Side-chain preferences of a nanobody against a DUF222 domain-containing protein

A phenylalanine, the only aromatic residue in a largely helical patch of charged, polar and aliphatic side chains, marks the site considered here. The target is a DUF222 domain-containing protein from Bdellovibrionales, and the sequence used may be a single domain of it.

The target sequence is: MNYQTTSCTLARLGSLSDSALLENTQTLVKQERELLTEILHHLKEIENRRLFSSLGYKSLFDYAVKHLQYSEDQAARRISAMKLLKELPEIEEKIELGSLTLANLSMA

The binder is a nanobody with the starting sequence: QVQLVESGGGLVQAGGSLRLSCTASGYTSNINLMAWYRQAPGKERELVAAILMDGTTVYADSVKGRFTISRDNTKNTVSLQMDSLKPEDTAVYYCNALRFDPSAYELFDFWGQGTQVTVSS

The two are predicted to dock like this:
Amino acid sequence: MNYQTTSCTLARLGSLSDSALLENTQTLVKQERELLTEILHHLKEIENRRLFSSLGYKSLFDYAVKHLQYSEDQAARRISAMKLLKELPEIEEKIELGSLTLANLSMA
Amino acid sequence: QVQLVESGGGLVQAGGSLRLSCTASGYTSNINLMAWYRQAPGKERELVAAILMDGTTVYADSVKGRFTISRDNTKNTVSLQMDSLKPEDTAVYYCNALRFDPSAYELFDFWGQGTQVTVSS
């Protein structure tokens, strides 16, 4: 484990100007959204190949929870978004820009 | 089991309007979204509109501004208001629901039987 990574991060953040800190935070959130759309594409391909079944899981949902360590709510939201993204590829930009979020997809 | 029943299809002239309805019955808890799809002859089925449980809506670009999806939670009914209809909108329209089944530990799609919409020029 690299304990210095956390300590170096805190020292680096403390030296940032207010504007740099705000800009960096927005950039990181944008990158997180881009990783999300990439995960959704990977889940769709895993479903297409039925790789969850080859790994011994009973469903894509089961794979997402037990293999990928998502909560049930996180898995349901991602699988729902994956299905919408397949049908409407134009929503990928909406997800990456934050105008359509996983908070809109929930399991009650 | 979720059962979906569509109604409201028919024949209409271009520029006209129709309102489709879909009523869900059976185990209607845990529905994550409801949607309308359509399939024209010789074409693949395509998503037209979806509505999430919090009321957020998503539309295909081809219908944006002309179609409105809405939900009546007290009746478990989703509706599609279709205005400014074009001959290109001619298709069988299907209601869809995506539901989590705790017993099966899986998300399932449920489909209605479809309702025909025909738009004449």
């Amino acid at each position: 484990m690299n304990y210095q990574t956390t300590s170096c991060t805190l020292a680096r953040l403390g030296s940032l100007s207010d504007s740099a800190l705000l800009e960096n935070t927005q950039t990181l959130v944008k990158q997180e959204r881009e990783l999300l759309t990439e995960i959704l594409h990977h889940l769709k391909e895993i479903e297409n190949r039925r790789l969850f079944s080859s790994l011994g899981y009973k469903s894509l949902f089961d794979y997402a929870v037990k293999h990928l360590q998502y909560s049930e709510d996180q898995a349901a939201r991602r699988i729902s978004a994956m299905k919408l993204l397949k049908e409407l590829p134009e929503i990928e930009e909406k997800i990456e820009l934050g105008s359509l979020t996983l908070a809109n997809l929930s399991m009650a | 089991q979720v059962q979906l029943v569509e109604s409201g299809g028919g024949l209409v002239q271009a520029g006209g309007s129709l309102r489709l309805s879909c009523t869900a019955s059976g185990y209607t808890s845990n529905i994550n979204l409801m949607a309308w799809y359509r399939q024209a002859p010789g074409k693949e089925r395509e998503l037209v509109a979806a509505i999430l449980m919090d009321g957020t809506t998503v539309y295909a670009d081809s219908v944006k501004g002309r179609f409105t999806i809405s939900r009546d939670n007290t009746k478990n009914t989703v509706s599609l208001q279709m205005d400014s209809l074009k001959p290109e909108d001619t298709a069988v329209y299907y209601c869809n629901a995506l539901r989590f089944d705790p017993s099966a530990y899986e998300l399932f799609d449920f489909w209605g039987q479809g309702t025909q919409v025909t738009v004449s020029s």

Every structure and every shift in binding described here comes from computation, with nothing measured. Residues are numbered sequentially along each chain, without an antibody numbering scheme. Initially, the binder's CDR3 loop covers the target's Phe61 and reaches Lys83, CDR2 lies against the target loop around Asn104, and framework residues meet the target's Glu87 and Leu88. Each round makes a substitution in the parent sequence, meaning the best design up to that point.

The first round changes tyrosine 105 to leucine in CDR3. The tyrosine rests against the target's Lys58, Phe61, Asp62 and Glu72, and hydrogen bonds to Glu72 through its side chain and to Ser59 through the backbone. Predicted affinity falls sharply, and the variant cannot be placed on the target with confidence. A likely reason is that leucine is shorter and has no polar tip to offer the Glu72 carboxylate.

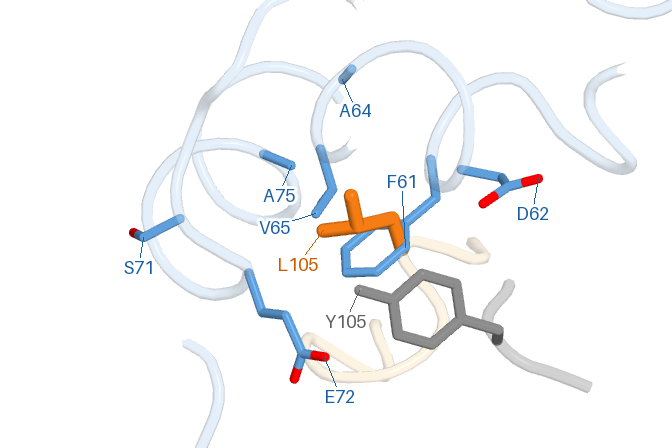
Tyrosine 105 to leucine is laid onto the parent pose near target Phe61, Asp62 and Glu72, with the old side chain gray, the new one orange and target residues blue. Dashes in these pictures mark polar contacts in a single prediction; a bond that most other predictions lack is treated as absent in the text.

The second round takes asparagine 32 to tyrosine in CDR1, where the asparagine only grazes the target's Ala76, Ser80 and Met107. The modelled interface improves, and Tyr32 enters the parent sequence. It lies against the target's Ala76 and Arg77 and hydrogen bonds to Asp73, apparently spanning a gap that asparagine leaves open. Neighbouring contacts also shift, with the binder's Leu52 leaving the target's Asn104 and Leu105 for Leu84.

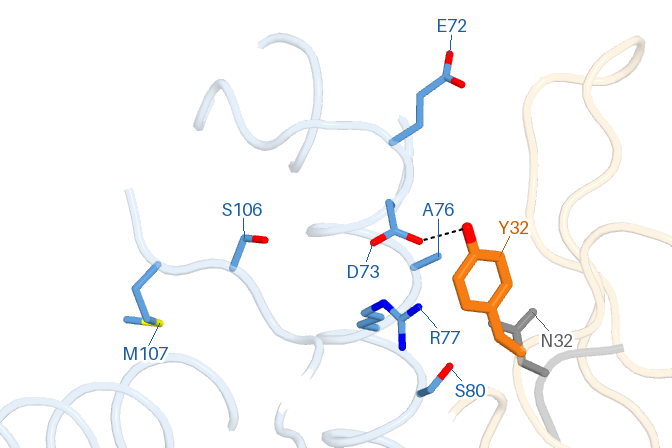
Asparagine 32 to tyrosine is shown with target Asp73, Ala76 and Arg77.

Next comes tyrosine 32 to histidine, replacing the ring that now meets the target's Asp73, Ala76 and Arg77. This variant comes out behind in the prediction, so tyrosine stays. His32 instead touches the target's Met107 and hydrogen bonds to the backbone of its Leu105. The smaller ring may be unable to reach Asp73, and its new partners seem a poorer exchange.

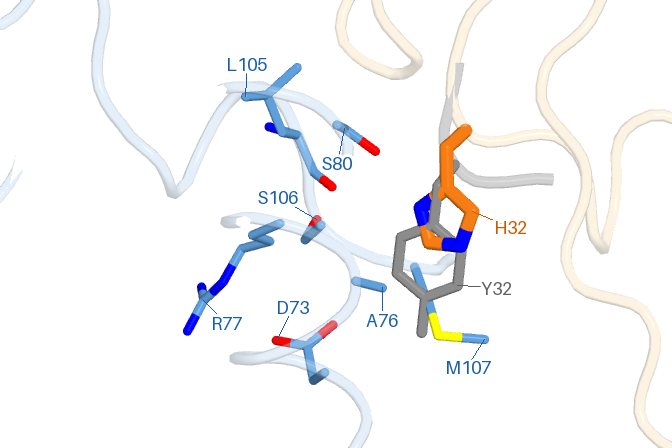
Tyrosine 32 to histidine is shown with target Asp73, Leu105 and Met107.

In CDR2, the fourth round changes leucine 52 to isoleucine, at a side chain in contact with the target's Leu84. Predicted affinity falls, and leucine is retained. Ile52 makes only marginal contact with the target's Leu84, Leu100 and Thr101, although the binder's Met53 gains a contact with target Arg77. Since the two residues are isomers, shape is the probable cause: branching nearer the backbone seems to fit less well against Leu84.

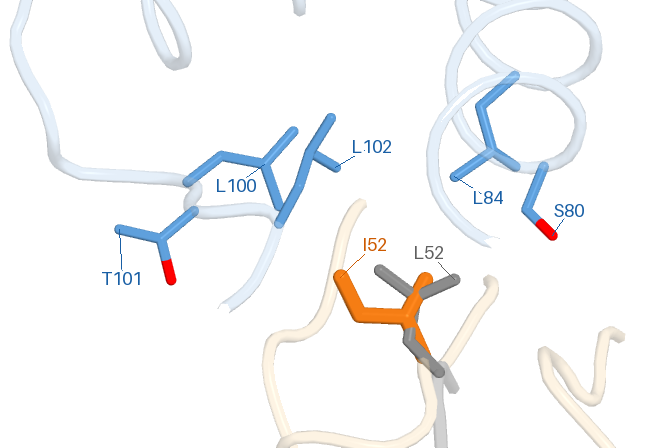
Leucine 52 to isoleucine appears beside target Leu84, Leu100 and Thr101.

The fifth round changes glutamate 106 to tyrosine, at a CDR3 position that leans on the target's Ser59. The substitution is predicted to diminish binding and is dropped. Tyr106 still touches Ser59, but a backbone hydrogen bond between the binder's Ala104 and the target's Lys58 disappears, suggesting that the ring unsettles this stretch of the loop.

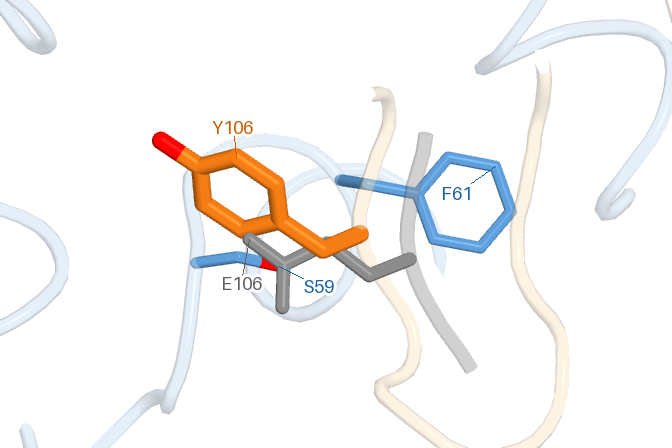
Glutamate 106 to tyrosine is drawn with target Ser59 and Phe61.

At the same contact with the target's Ser59, the sixth round takes glutamate 106 to leucine. The modelled interface deteriorates severely, and the parent sequence stands. No reliable arrangement of the complex emerges, so there are no new contacts to interpret. A purely hydrocarbon side chain may be a poor neighbour for the serine hydroxyl.

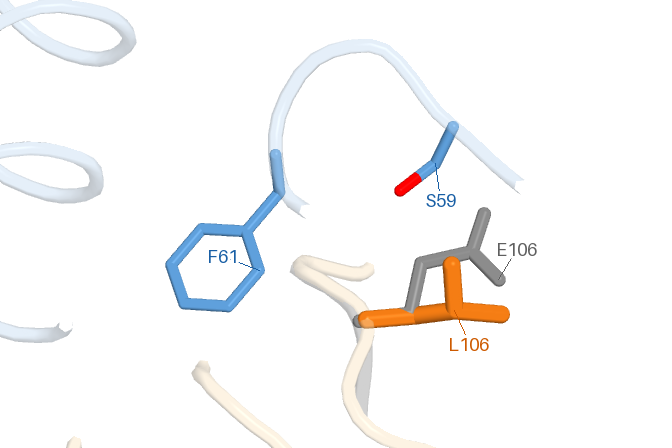
Glutamate 106 to leucine is drawn with target Ser59 and Phe61.

The seventh round changes aspartate 54 to isoleucine in CDR2, where the aspartate sits against the target's Asn104. The variant comes out far behind in the prediction, with no dependable binding geometry. Aspartate often stabilises tight turns and is comfortable in water, so a branched hydrophobic replacement might disturb either the loop or its polar surroundings.

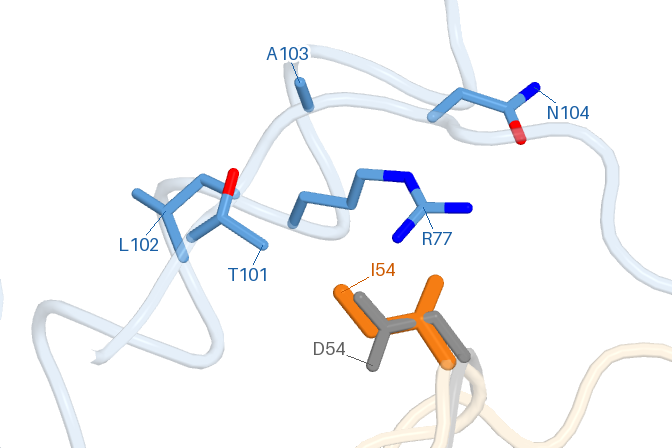
Aspartate 54 to isoleucine is shown with target Arg77, Thr101 and Asn104.

Aspartate 109 to phenylalanine follows, at a CDR3 residue that forms a salt bridge with the target's Lys83. Predicted affinity falls steeply, and aspartate is kept. The position of the variant on the target is uncertain, but the simplest inference is that a neutral ring cannot replace the carboxylate as a partner for the lysine's positive charge.

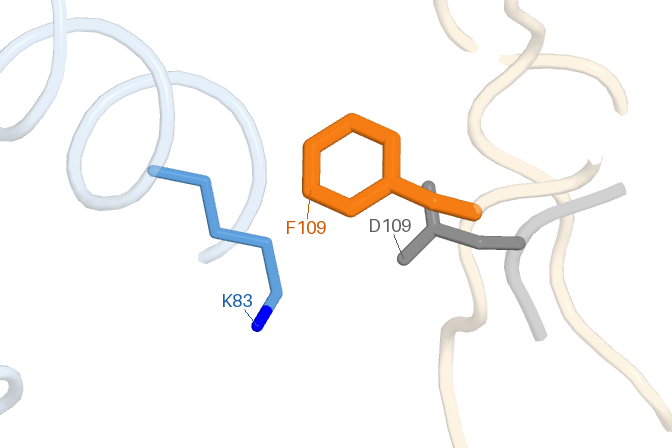
Aspartate 109 to phenylalanine appears beside target Lys83.

The ninth round takes leucine 98 to phenylalanine, also in CDR3. In the parent sequence this leucine contacts the target's Ser80. The substitution is predicted to boost binding and is carried forward alongside Tyr32. Phe98 spreads across the target's Ile79, Ser80 and Lys83. Its broader nonpolar face probably covers the helix well enough to outweigh the loss of a hydrogen bond from binder Asn96 to Lys83 and of a contact from binder Phe100 to target Glu72.

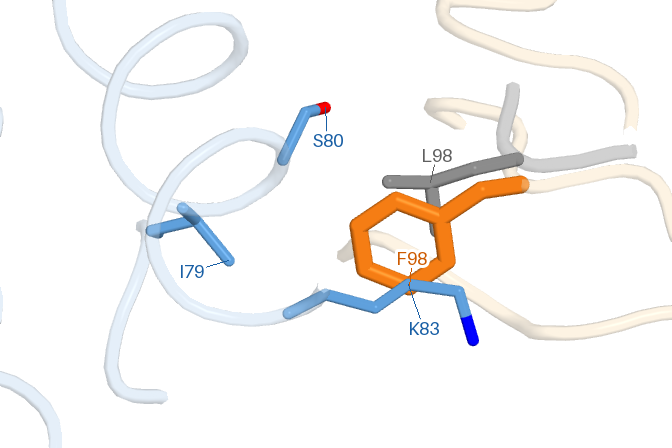
Leucine 98 to phenylalanine is shown with target Ile79, Ser80 and Lys83.

The tenth round changes tyrosine 105 to isoleucine. The tyrosine still lies against the target's Lys58, Phe61, Asp62 and Glu72, with its hydrogen bonds to Ser59 and Glu72 intact. A large fall in predicted affinity follows, and no trustworthy complex is obtained. Isoleucine, like leucine, offers nothing polar to Glu72, which may explain their shared fate.

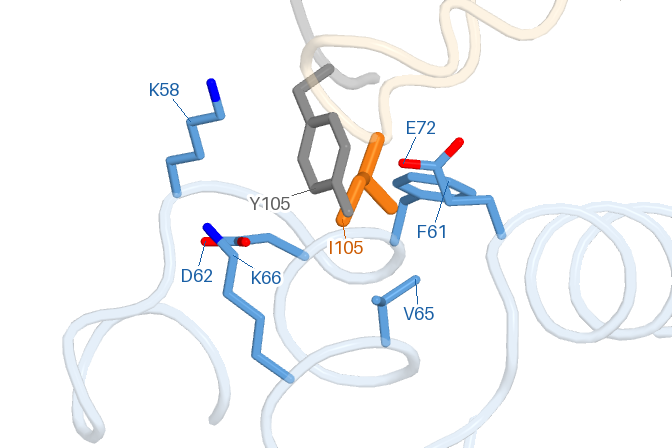
Tyrosine 105 to isoleucine is laid onto the parent pose near target Lys58, Phe61 and Glu72.

Round eleven changes glutamate 106 to valine, again beside the target's Ser59. The variant comes out behind in the prediction and is set aside. Val106 keeps the serine contact, but the binder's Tyr32 loses hold of target Asp73 and Arg77, and its Leu52 parts from target Leu84. Tyrosine, leucine and valine all lack the carboxylate, which points to a role for that group, although the contacts do not explain why leucine fares worst.

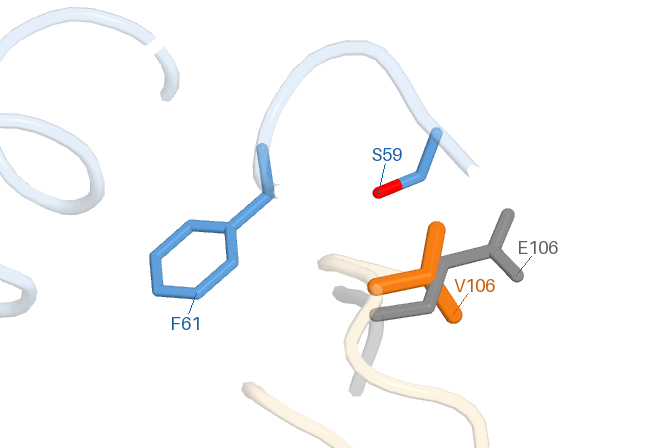
Glutamate 106 to valine is drawn with target Ser59 and Phe61.

The twelfth round takes leucine 52 to arginine, at the CDR2 contact with the target's Leu84. This is predicted to diminish binding greatly, and the variant finds no convincing placement. A long, charged side chain is presumably hard to accommodate against a leucine. Together with the isoleucine result, this suggests that both shape and nonpolar character matter here.

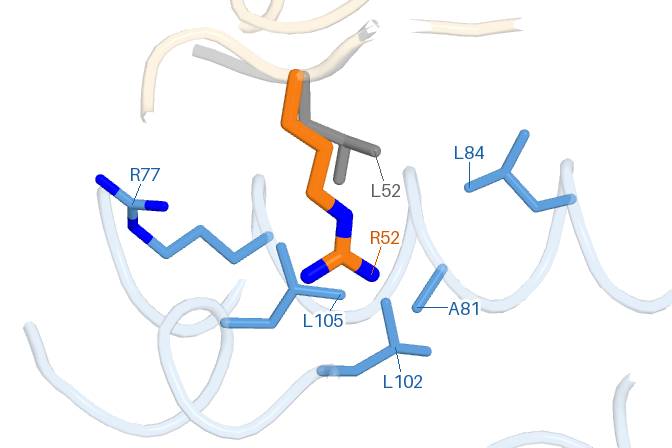
Leucine 52 to arginine is laid onto the parent pose near target Arg77, Leu84 and Leu102.

Round thirteen changes tyrosine 105 to arginine, replacing the residue that touches the target's Lys58, Phe61 and Asp62 and hydrogen bonds to Ser59 and Glu72. Predicted affinity rises, and Arg105 joins the parent sequence. It gives up the tyrosine's broad contacts for a salt bridge with Glu72. Nearby, the binder's Phe100 regains Glu72 and its Glu106 now hydrogen bonds to Ser59, while its Val58 loses touch with target Ile91. Across all the variants at position 105, what seems to count is a long side chain with a polar end that can engage Glu72.

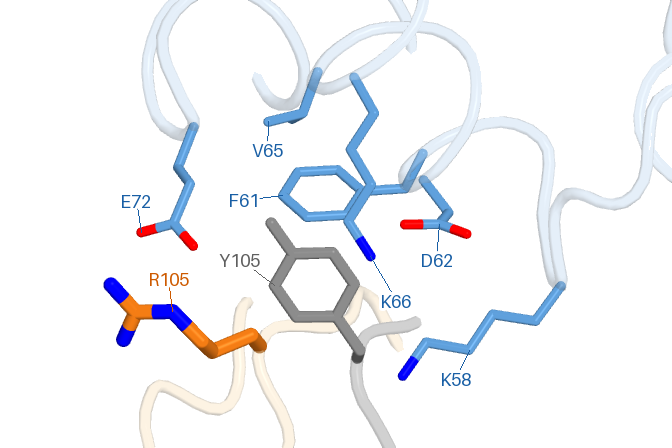
Tyrosine 105 to arginine is shown with target Phe61, Asp62 and Glu72.

The fourteenth round takes threonine 56 to glutamine in CDR2, where the threonine just brushes the target's Leu100 and Asn104. The variant comes out ahead in the prediction and becomes the parent sequence. Gln56 rests on the target's Leu100 and hydrogen bonds to both the backbone and the side chain of Thr101, probably because its extra length brings an amide within reach. The binder's Val58 recovers target Ile91, while its Asp54 leaves target Asn104.

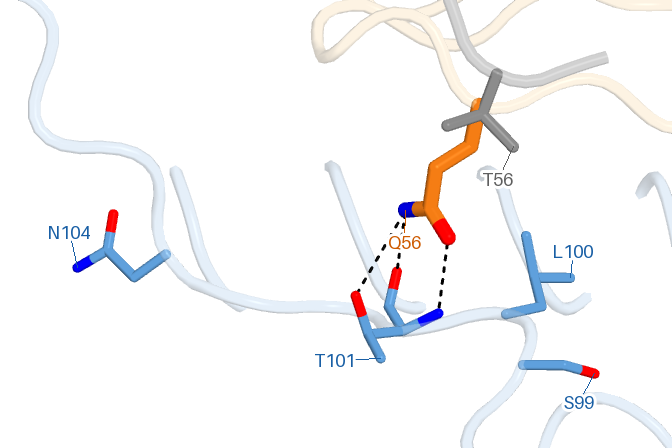
Threonine 56 to glutamine appears with target Leu100, Thr101 and Asn104.

Round fifteen changes leucine 107 to methionine, at a CDR3 residue seated among the target's Phe61, Ala76 and Ile79. Predicted affinity is essentially unchanged, so leucine remains. The methionine keeps Phe61 and Ala76 but loses Ile79, while the binder's Leu52 picks up contact with target Leu84. This nonpolar patch appears to accept either side chain.

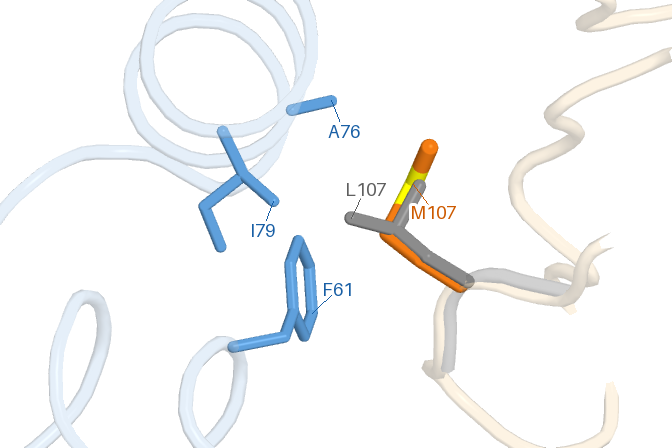
Leucine 107 to methionine is shown with target Phe61, Ala76 and Ile79.

The sixteenth round takes alanine 104 to glutamate in CDR3, where the alanine scarcely reaches the target's Lys58. The prediction puts the two designs about level, and alanine stays. Glu104 also only skims Lys58 and forms no salt bridge, so the added charge probably remains in solvent.

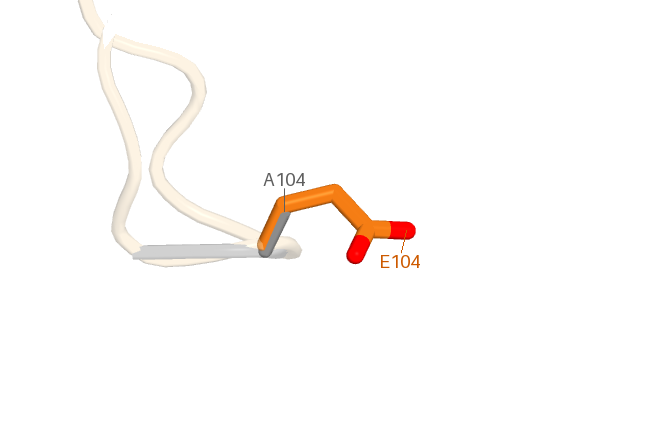
Alanine 104 to glutamate is shown with no target residue close enough to draw.

The best design overall combines asparagine 32 to tyrosine, threonine 56 to glutamine, leucine 98 to phenylalanine and tyrosine 105 to arginine. It comes out far ahead of the starting nanobody in the prediction, and its interface is modelled with moderate confidence.

Its sequence is: QVQLVESGGGLVQAGGSLRLSCTASGYTSNIYLMAWYRQAPGKERELVAAILMDGQTVYADSVKGRFTISRDNTKNTVSLQMDSLKPEDTAVYYCNAFRFDPSARELFDFWGQGTQVTVSS

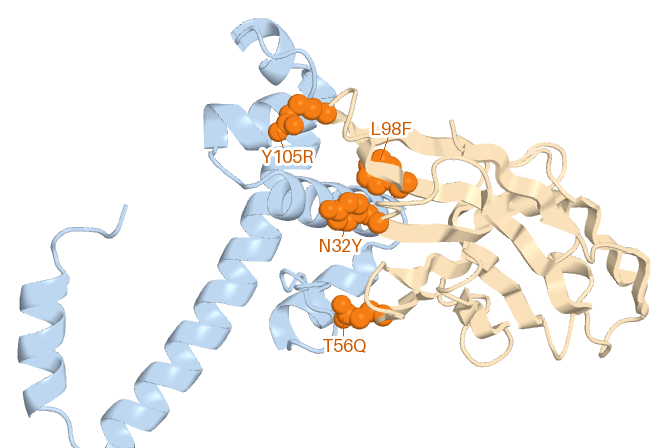
The whole final complex is shown with the target pale blue, the binder pale orange and the side chains that differ from the start as orange spheres.

The predictions favour a binder that covers the target's nonpolar surface and pairs with the charges around it. In CDR3, this means an aromatic ring at position 98 over the target's Ile79, Ser80 and Lys83, and leucine or methionine at 107 against the target's Phe61, which the binder's Phe100 also touches. Salt bridges flank this centre, from binder Arg105 to target Glu72 and from binder Asp109 to target Lys83. Farther out, long side chains with hydrogen-bonding ends are preferred: tyrosine at 32 for the target's Asp73, glutamine at 56 for its Thr101 and glutamate at 106 for its Ser59.

Leucine at binder position 52 and aspartate at 54 are best retained. The binder's Leu33, Tyr37, Leu47 and Val58 cover the target from Leu84 to Ile91, but these positions remain untested, as does the cost of placing binder Asp61 and Lys64 near the like charges of target Glu90 and Lys94. The predictions disfavour aliphatic side chains at binder position 105, hydrophobic replacements for the acids at 54, 106 and 109, histidine at 32, and isoleucine or arginine at 52. Added bulk is favoured where it extends a contact with the target, provided the acidic residues remain and the target's Glu72 and Lys83 keep their polar partners.